# Substitutions in a minibinder against a TcmI family type II polyketide cyclase

The target is a TcmI family type II polyketide cyclase from Actinomycetota.

Target sequence: MSDRTLIVARLKPGGADGVARLFAESDASELPRALGVVRRHLYQFHGLYFHYVEFEGDARAAVERARKRADFQKLSDDLQAYVMAYDPATWRTPKDAMAEEFYRWTPEEGAQGPALRAASRPAAARGDA

Starting binder sequence: NPNIPTEEEAKYFRQLFYKSTREGNYDEFLEELSKFSDEKAERLLARATQGFTIISGADIEPMYEDLQKRLRELLRRKR

Predicted starting complex, target first:
């Protein structure tokens, strides 16, 4: 089972190059394997920062082990020079930077999403929510 | 707005958060946060932890929720 996340934040002016260098160095290290990262894409759009990351296996357990690592903490600290919350005055929780996946499709899995799973089950086999 | 953390405050609490994470003990971190107004303490918690979100995504949410709960309890007791 794999996890994926889309992080949304703001880039400081000119920050995309700095972020790319930080991740290029970090992704050449042991850290992505320690976290189980299998894919990372970073995008910018009008000052917005989009970070798509895909993990092999249980990313939560891997991050829980890795967050004590000096290299993880250093990357987190170094990124502060280039990335910030999209609204520092209103940012409250990690979830405020995380986009909600509400639909996914692949040829192998077909259409997936909370509303689609609930609607496709026989009514007698589920509790209607 | 006096409830918006300065960059110096955010850096201080970010470093204290890292230390606390390495030591596995957040008591000092939470006590230091609780010296501020409720609003500012919550903003500093967010500022101290946001880098982990940028790197790792959602997987710090259980840790964040636990720290937030403990901070709110401390803030309530100090009023």
């Amino acid at each position: 089972m794999s996890d994926r996340t889309l992080i949304v934040a703001r880039l400081k002016p000119g920050g995309a190059d700095g972020v790319a260098r930080l991740f290029a160095e970090s992704d050449a290290s042991e850290l992505p394997r320690a976290l189980g990262v299998v894919r990372r894409h970073l995008y910018q759009f009008h000052g917005l920062y989009f970070h798509y990351v895909e993990f092999e296996g249980d990313a939560r357990a891997a991050v829980e082990r890795a967050r004590k690592r000096a290299d993880f903490q250093k990357l987190s600290d170094d990124l502060q020079a280039y990335v910030m919350a999209y609204d520092p005055a209103t940012w409250r929780t990690p979830k405020d930077a995380m986009a909600e996946e509400f639909y996914r499709w692949t040829p192998e899995e077909g259409a997936q999403g909370p509303a689609l799973r609930a609607a496709s089950r026989p009514a007698a086999a589920r509790g209607d929510a | 707005n006096p409830n918006i953390p300065t960059e110096e405050e955010a850096k201080y609490f970010r470093q204290l958060f890292y230390k606390s994470t390495r030591e596995g003990n957040y008591d000092e971190f939470l006590e230091e946060l609780s010296k501020f107004s409720d609003e500012k303490a919550e903003r500093l918690l967010a500022r101290a932890t946001q880098g982990f979100t940028i790197i790792s995504g959602a997987d710090i949410e259980p840790m964040y929720e636990d720290l937030q709960k403990r901070l709110r309890e401390l803030l309530r007791r100090k009023r």

Every structure described here, and every gain, loss or lack of change in binding, is a computational estimate rather than a measurement.

## R22N

The R22N variant is predicted to bind the target about as well as the starting design. In binder helix 1, R22 hydrogen-bonds to target Q73 and also lies against it. The shorter, neutral asparagine keeps the hydrogen bond and gives up the packing, which suggests that neither the length nor the charge of arginine is needed. The starting design remains the running best.

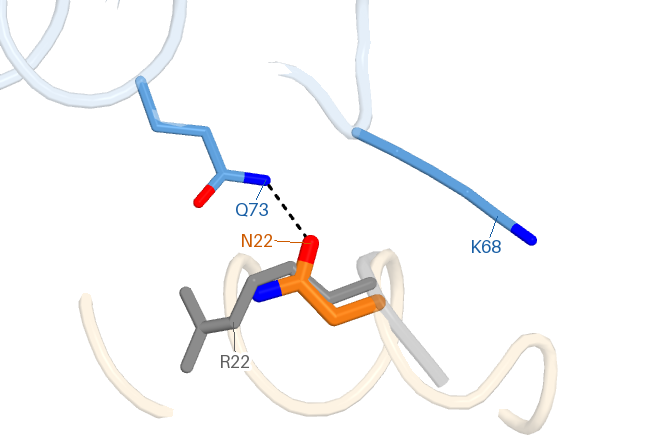
R22N beside target K68 and Q73, with the old side chain in gray, the new one in orange and target residues in blue. Here and below, any dashes link polar atoms that lie close in one sampled model; the description keeps to bonds found in a majority of the models.

## Y64F

Incorporating Y64F is expected to boost affinity. In binder helix 4, Y64 rests on target T93 and P94 and hydrogen-bonds to the backbone of target R92. Phenylalanine lacks the hydroxyl and loses that bond, but retains the packing and extends it to R92. Nearby, binder R43 shifts from target A89 to R92, and binder E61 meets target P94. This repacking may account for the gain. Y64F is carried forward.

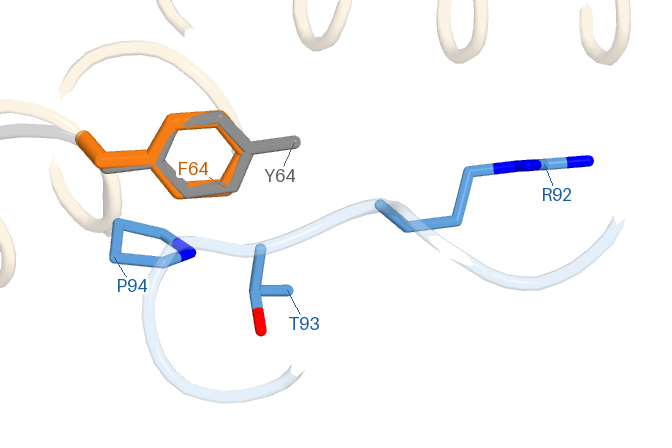
Y64F with target R92, T93 and P94.

## Q50F

The modelled interaction of the Q50F variant gains strength over the running best. Q50, in binder helix 3, hydrogen-bonds to target Q80 and contacts W91. Phenylalanine forfeits the bond but lies against target V83, M84 and A85 as well as W91. These loop residues offer a largely nonpolar surface, and covering it probably repays more than the polar contact did. Q50F joins Y64F in the running best.

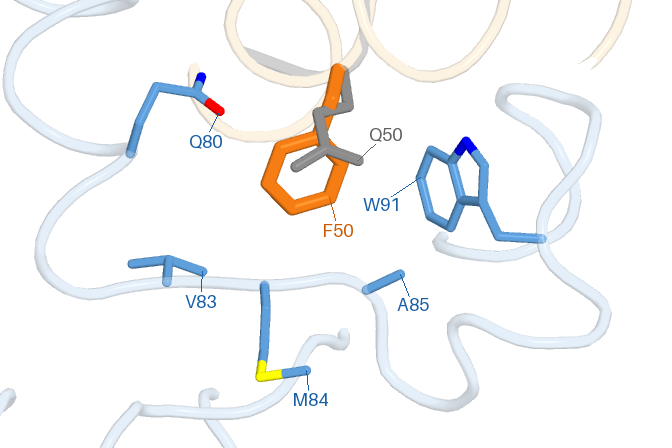
Q50F among target Q80, V83, M84, A85 and W91.

## Y18R

The Y18R variant shows greatly reduced predicted binding to the target. From binder helix 1, Y18 lies across target Q73, S76 and D77, hydrogen-bonding to S76 and the D77 backbone while its own backbone bonds to Q73. Arginine replaces this network with a salt bridge to D77, and binder Q15 loses its bond to that residue. Charge pairing appears to be a poor substitute for a ring fitted against the target helix. Y18 stays.

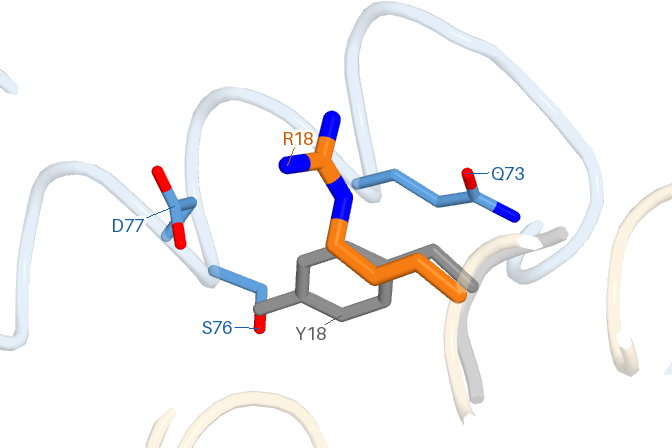
Y18R facing target Q73, S76 and D77.

## R22P

The R22P variant is predicted to be a worse binder of the target than the running best. Proline only grazes target K68 and Q73, losing the hydrogen bond and packing that arginine makes with Q73. The backbone bond from binder Y18 to Q73 also goes, although binder Y26 gains a bond to target R67. Unlike the tolerated asparagine, proline has no polar side chain and tends to distort helices; either property could explain the loss. R22 is retained.

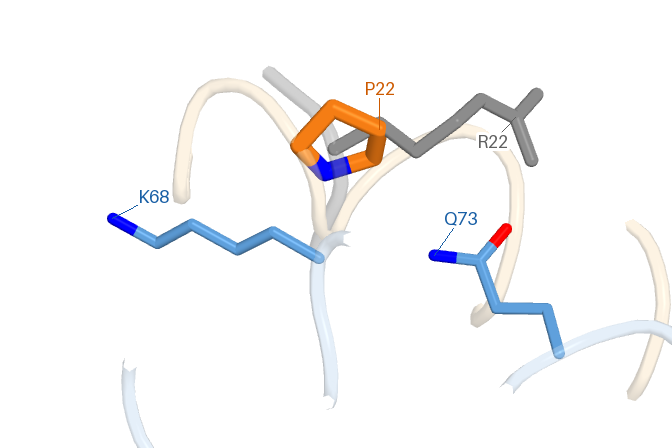
R22P near target K68 and Q73.

## Y18H

Incorporating Y18H is expected to leave affinity about the same. Histidine in binder helix 1 loses the tyrosine's contacts with target D77 and its packing on S76. It still lies against target Q73, however, and preserves the hydrogen bonds to Q73 and S76. Set beside the arginine variant, this suggests that an aromatic ring able to engage Q73 and S76 matters more than contact with D77. The running best keeps Y18.

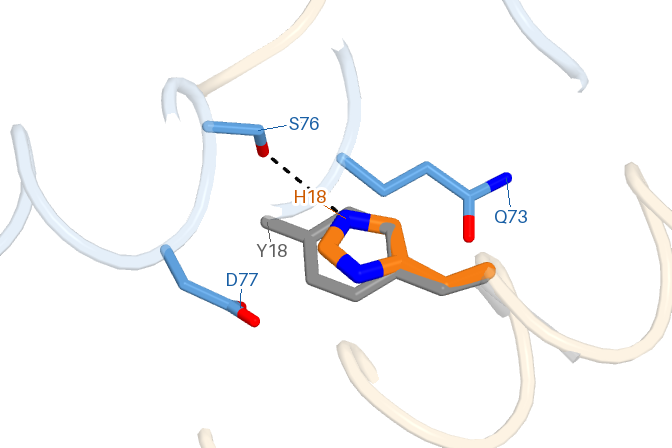
Y18H alongside target Q73, S76 and D77.

## A46Y

The computed interaction of the A46Y variant roughly keeps the strength of the running best. A46, in binder helix 3, touches target R92. The much larger tyrosine also reaches target W91 and T93, but binder F50 loses its contact with W91. The new packing may therefore simply replace existing packing on this loop. The substitution is not adopted.

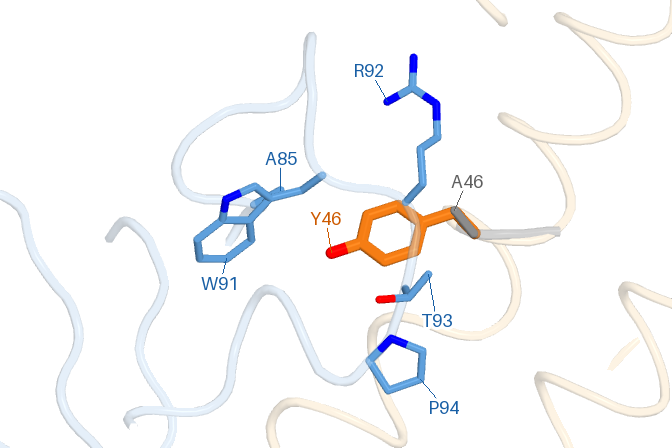
A46Y with target A85, W91, R92, T93 and P94.

## G51D

The G51D variant shows sharply reduced binding in the prediction. G51, in binder helix 3, makes only marginal contact with target S76 and Q80. Aspartate presses against Q80, while binder Y18 loses its packing on S76 and its bond to the target D77 backbone, and binder F52 parts from target Q73. A charged side chain in this narrow space probably pushes its neighbors out of position and is costly to shield from water. G51 is kept.

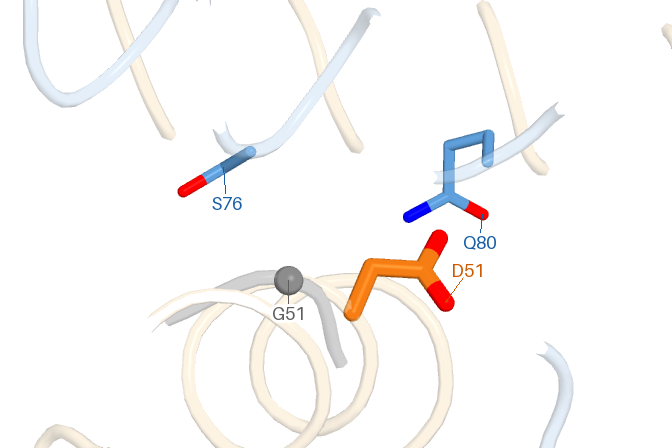
G51D next to target S76 and Q80.

## F64Q

The F64Q variant is predicted to be about as good a binder as the running best. Glutamine in binder helix 4 leaves target T93, stays against P94 and hydrogen-bonds to the R92 backbone, as binder Q68 now also does. Binder D59 and I60 lose contacts with target R67. Polar contacts may offset the lost packing, but the contacts do not clearly explain why glutamine matches phenylalanine when tyrosine, which also bonds to R92, falls short. F64 remains.

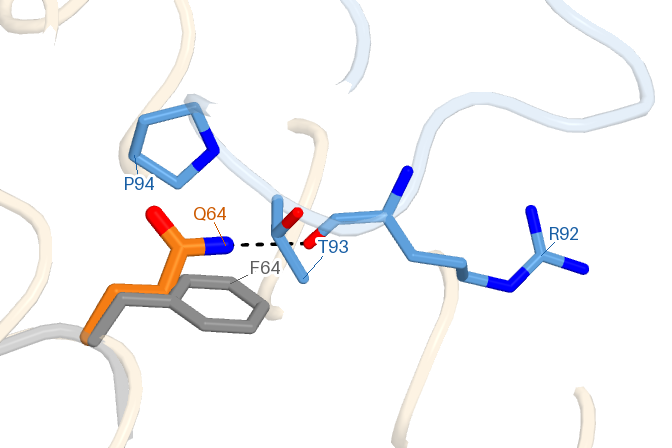
F64Q beside target R92, T93 and P94.

## D59A

Incorporating D59A is predicted to raise affinity. D59, in binder helix 4, contacts target V63 and bonds through its backbone to target R67. Alanine loses that bond and nestles against target A59 and V63. Elsewhere, binder E39 gains a salt bridge to target R92, and the backbone of binder A58 bonds to target T5. Removing the carboxylate plausibly helps because it sits beside nonpolar residues and, in the starting design, close to the like charge of target D3. D59A is carried forward with Q50F and Y64F.

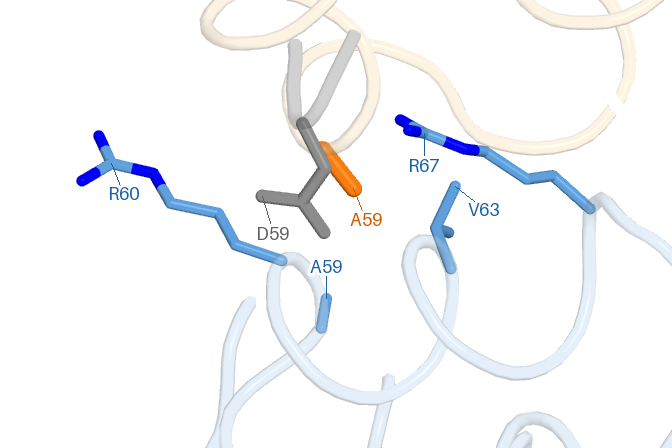
Binder D59A with target A59, R60, V63 and R67.

## A58L

The modelled interaction of the A58L variant is about as strong as that of the running best. In binder helix 4, leucine loses the backbone hydrogen bond that alanine makes to target T5 and instead contacts target M98. Methionine is a suitable nonpolar partner for leucine, but the exchange seems to bring no net benefit. A58 stays.

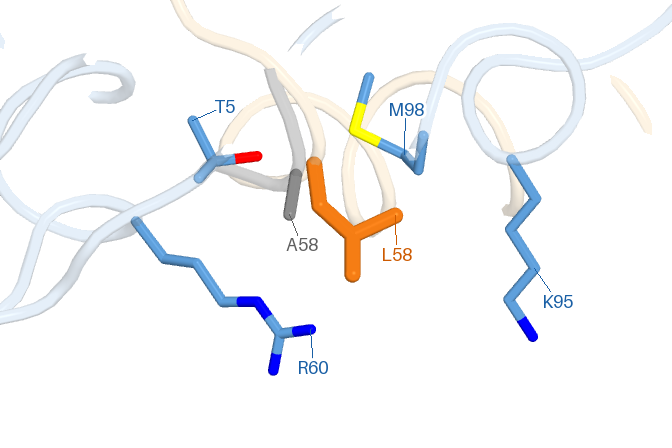
A58L among target T5, R60, K95 and M98.

## Q15H

The Q15H variant shows essentially unchanged predicted binding to the target. Q15, in binder helix 1, hydrogen-bonds to target D77, and histidine does the same. Both side chains can donate a hydrogen bond to a carboxylate, which probably makes them interchangeable here. The running best retains Q15.

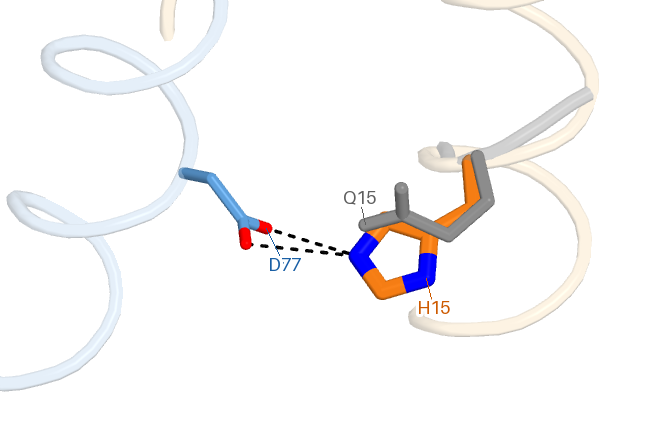
Q15H opposite target D77.

## F50M

The F50M variant is computed to bind the target about as well as the running best. Methionine in binder helix 3 maintains contact with target M84 and W91 but no longer reaches V83 or A85, and binder A58 loses its bond to target T5. Since methionine matches phenylalanine, which outperforms glutamine, nonpolar bulk appears more important here than aromaticity. F50 is kept.

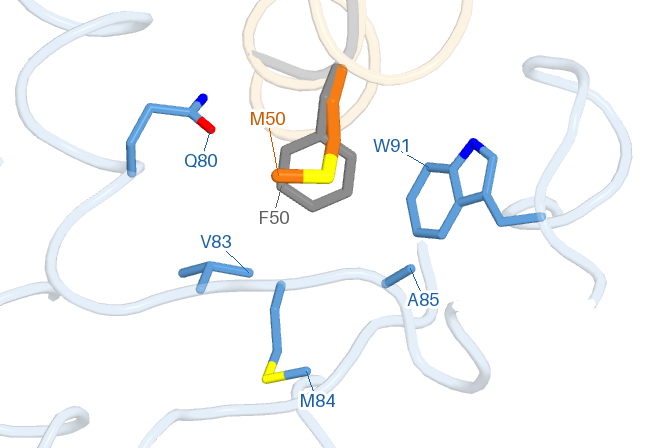
F50M with target Q80, V83, M84, A85 and W91.

## A59Q

Incorporating A59Q into the binder is not expected to alter affinity appreciably. Glutamine in helix 4 preserves the contacts with target A59 and V63, reaches target F55, and hydrogen-bonds to target D3 and the R60 backbone. The cost of ordering and desolvating a longer polar side chain may cancel these additions. The result suggests that the benefit of D59A comes from removing charge rather than from reducing size. Alanine remains in the running best.

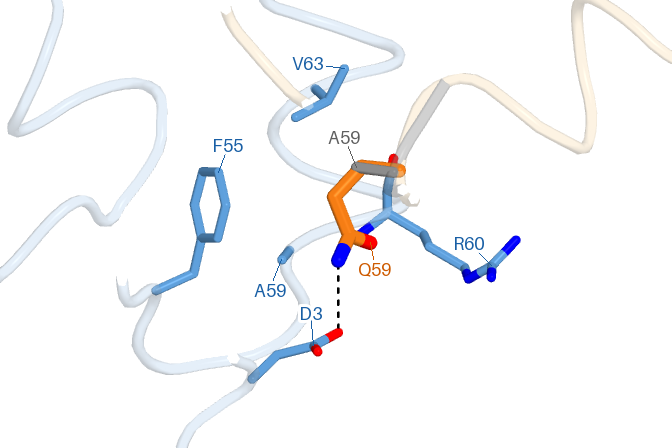
Binder A59Q amid target D3, F55, A59, R60 and V63.

## A58G

The predicted interaction of the A58G variant holds about the strength of the running best. Glycine in binder helix 4 loses the backbone bond to target T5 and only skims T5, R60 and M98. The salt bridge from binder E39 to target R92 also disappears. As leucine is tolerated too, neither the side chain at this position nor the T5 bond seems essential. The substitution is not carried forward.

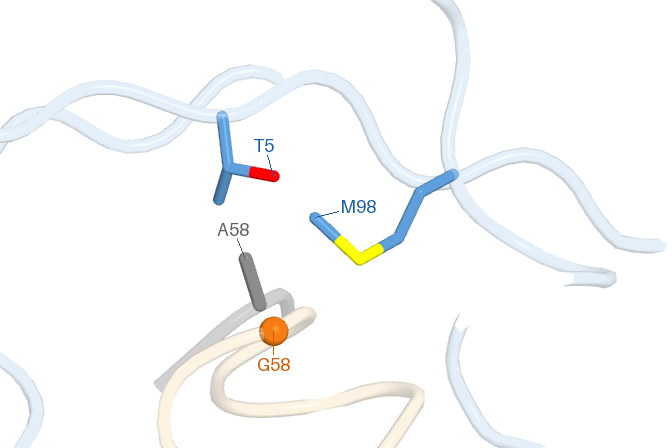
A58G near target T5 and M98.

## I55P

The I55P variant shows much weaker computed binding to the target. I55, in binder helix 3, fits against target F72, L75, S76 and L79, a mostly hydrophobic helical face. Proline reaches only F72. Target S76 also loses its hydrogen bond and packing with binder Y18, bonding instead to the backbone of binder G51. Lost hydrophobic packing, perhaps compounded by distortion of the binder helix, is the likely cause. I55 is retained.

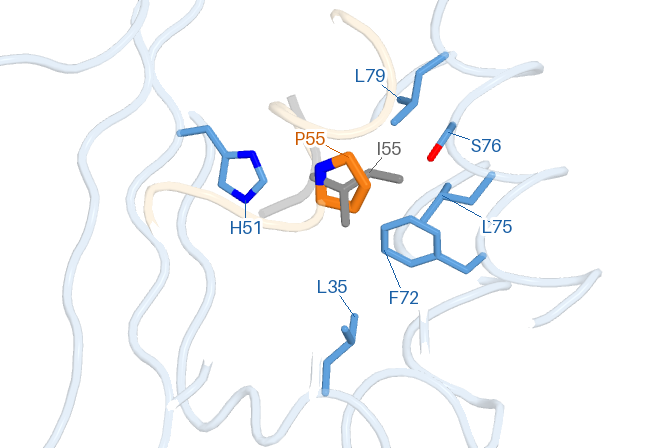
I55P among target L35, H51, F72, L75, S76 and L79.

## R43Y

The R43Y variant is predicted to be a binder on a par with the running best. R43, in binder helix 3, lies against target R92, bringing like charges close together. Tyrosine removes that pairing, stays in contact with R92, and adds packing on target A89 and a hydrogen bond to its backbone. These changes look favorable yet bring no evident gain, possibly because this part of the interface contributes little. R43 stays.

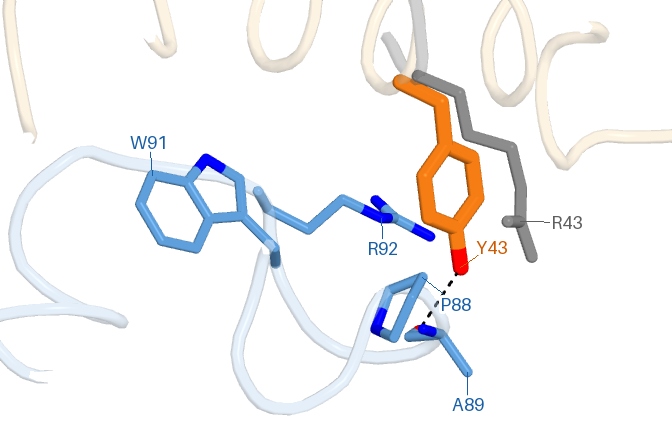
R43Y beside target P88, A89, W91 and R92.

## R43A

Incorporating R43A is expected to have little effect on affinity. Alanine in binder helix 3 scarcely reaches target R92, and binder E39 loses its salt bridge to that residue. Relief of repulsion could balance the lost contacts. With arginine, tyrosine and alanine all faring alike, though, the simpler inference is that this position is permissive. The running best is unchanged.

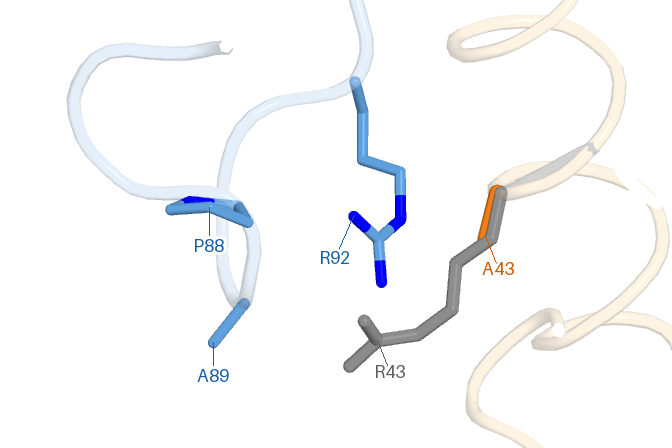
R43A with target P88, A89 and R92.

## The design carrying Q50F, D59A and Y64F

The best design overall combines Q50F, D59A and Y64F. It is predicted to bind far better than the starting design, and its interface is modelled with confidence.

Final binder sequence: NPNIPTEEEAKYFRQLFYKSTREGNYDEFLEELSKFSDEKAERLLARATFGFTIISGAAIEPMFEDLQKRLRELLRRKR

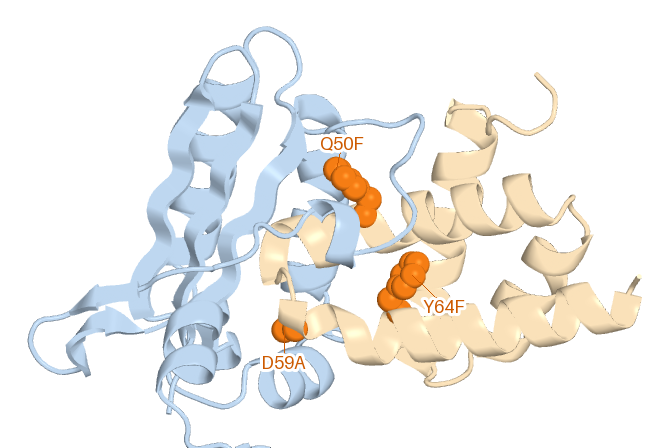
The whole final complex, with the target in pale blue, the binder in pale orange and the side chains that differ from the start as orange spheres.

## What the target wants from a binder

The predictions favor a hydrophobic center on binder helix 3. Position 50 suits a sizeable nonpolar side chain, phenylalanine or methionine, against target M84 and W91. Isoleucine at 55 covers target F72, L75 and L79, while glycine at 51 appears to leave room for neighboring contacts. Binder F52 and I54 also pack in this region, although no variant tests them.

On binder helix 1, the predictions favor a hydrogen-bonding ring at position 18, tyrosine or histidine, directed at target Q73 and S76. Polar side chains serve on either side: glutamine or histidine at 15 for target D77, and arginine or asparagine at 22 for target Q73.

On binder helix 4, they favor an uncharged residue at 59, either alanine or glutamine. At 64, beside target P94, phenylalanine is preferred to tyrosine, and glutamine does about as well as phenylalanine. Binder positions 43, 46 and 58 tolerate the substitutions tried, but extra contacts there bring no predicted gain.

The changes to avoid are arginine at 18, aspartate at 51 and proline at 55, each of which greatly weakens predicted binding, along with proline at 22 and aspartate at 59.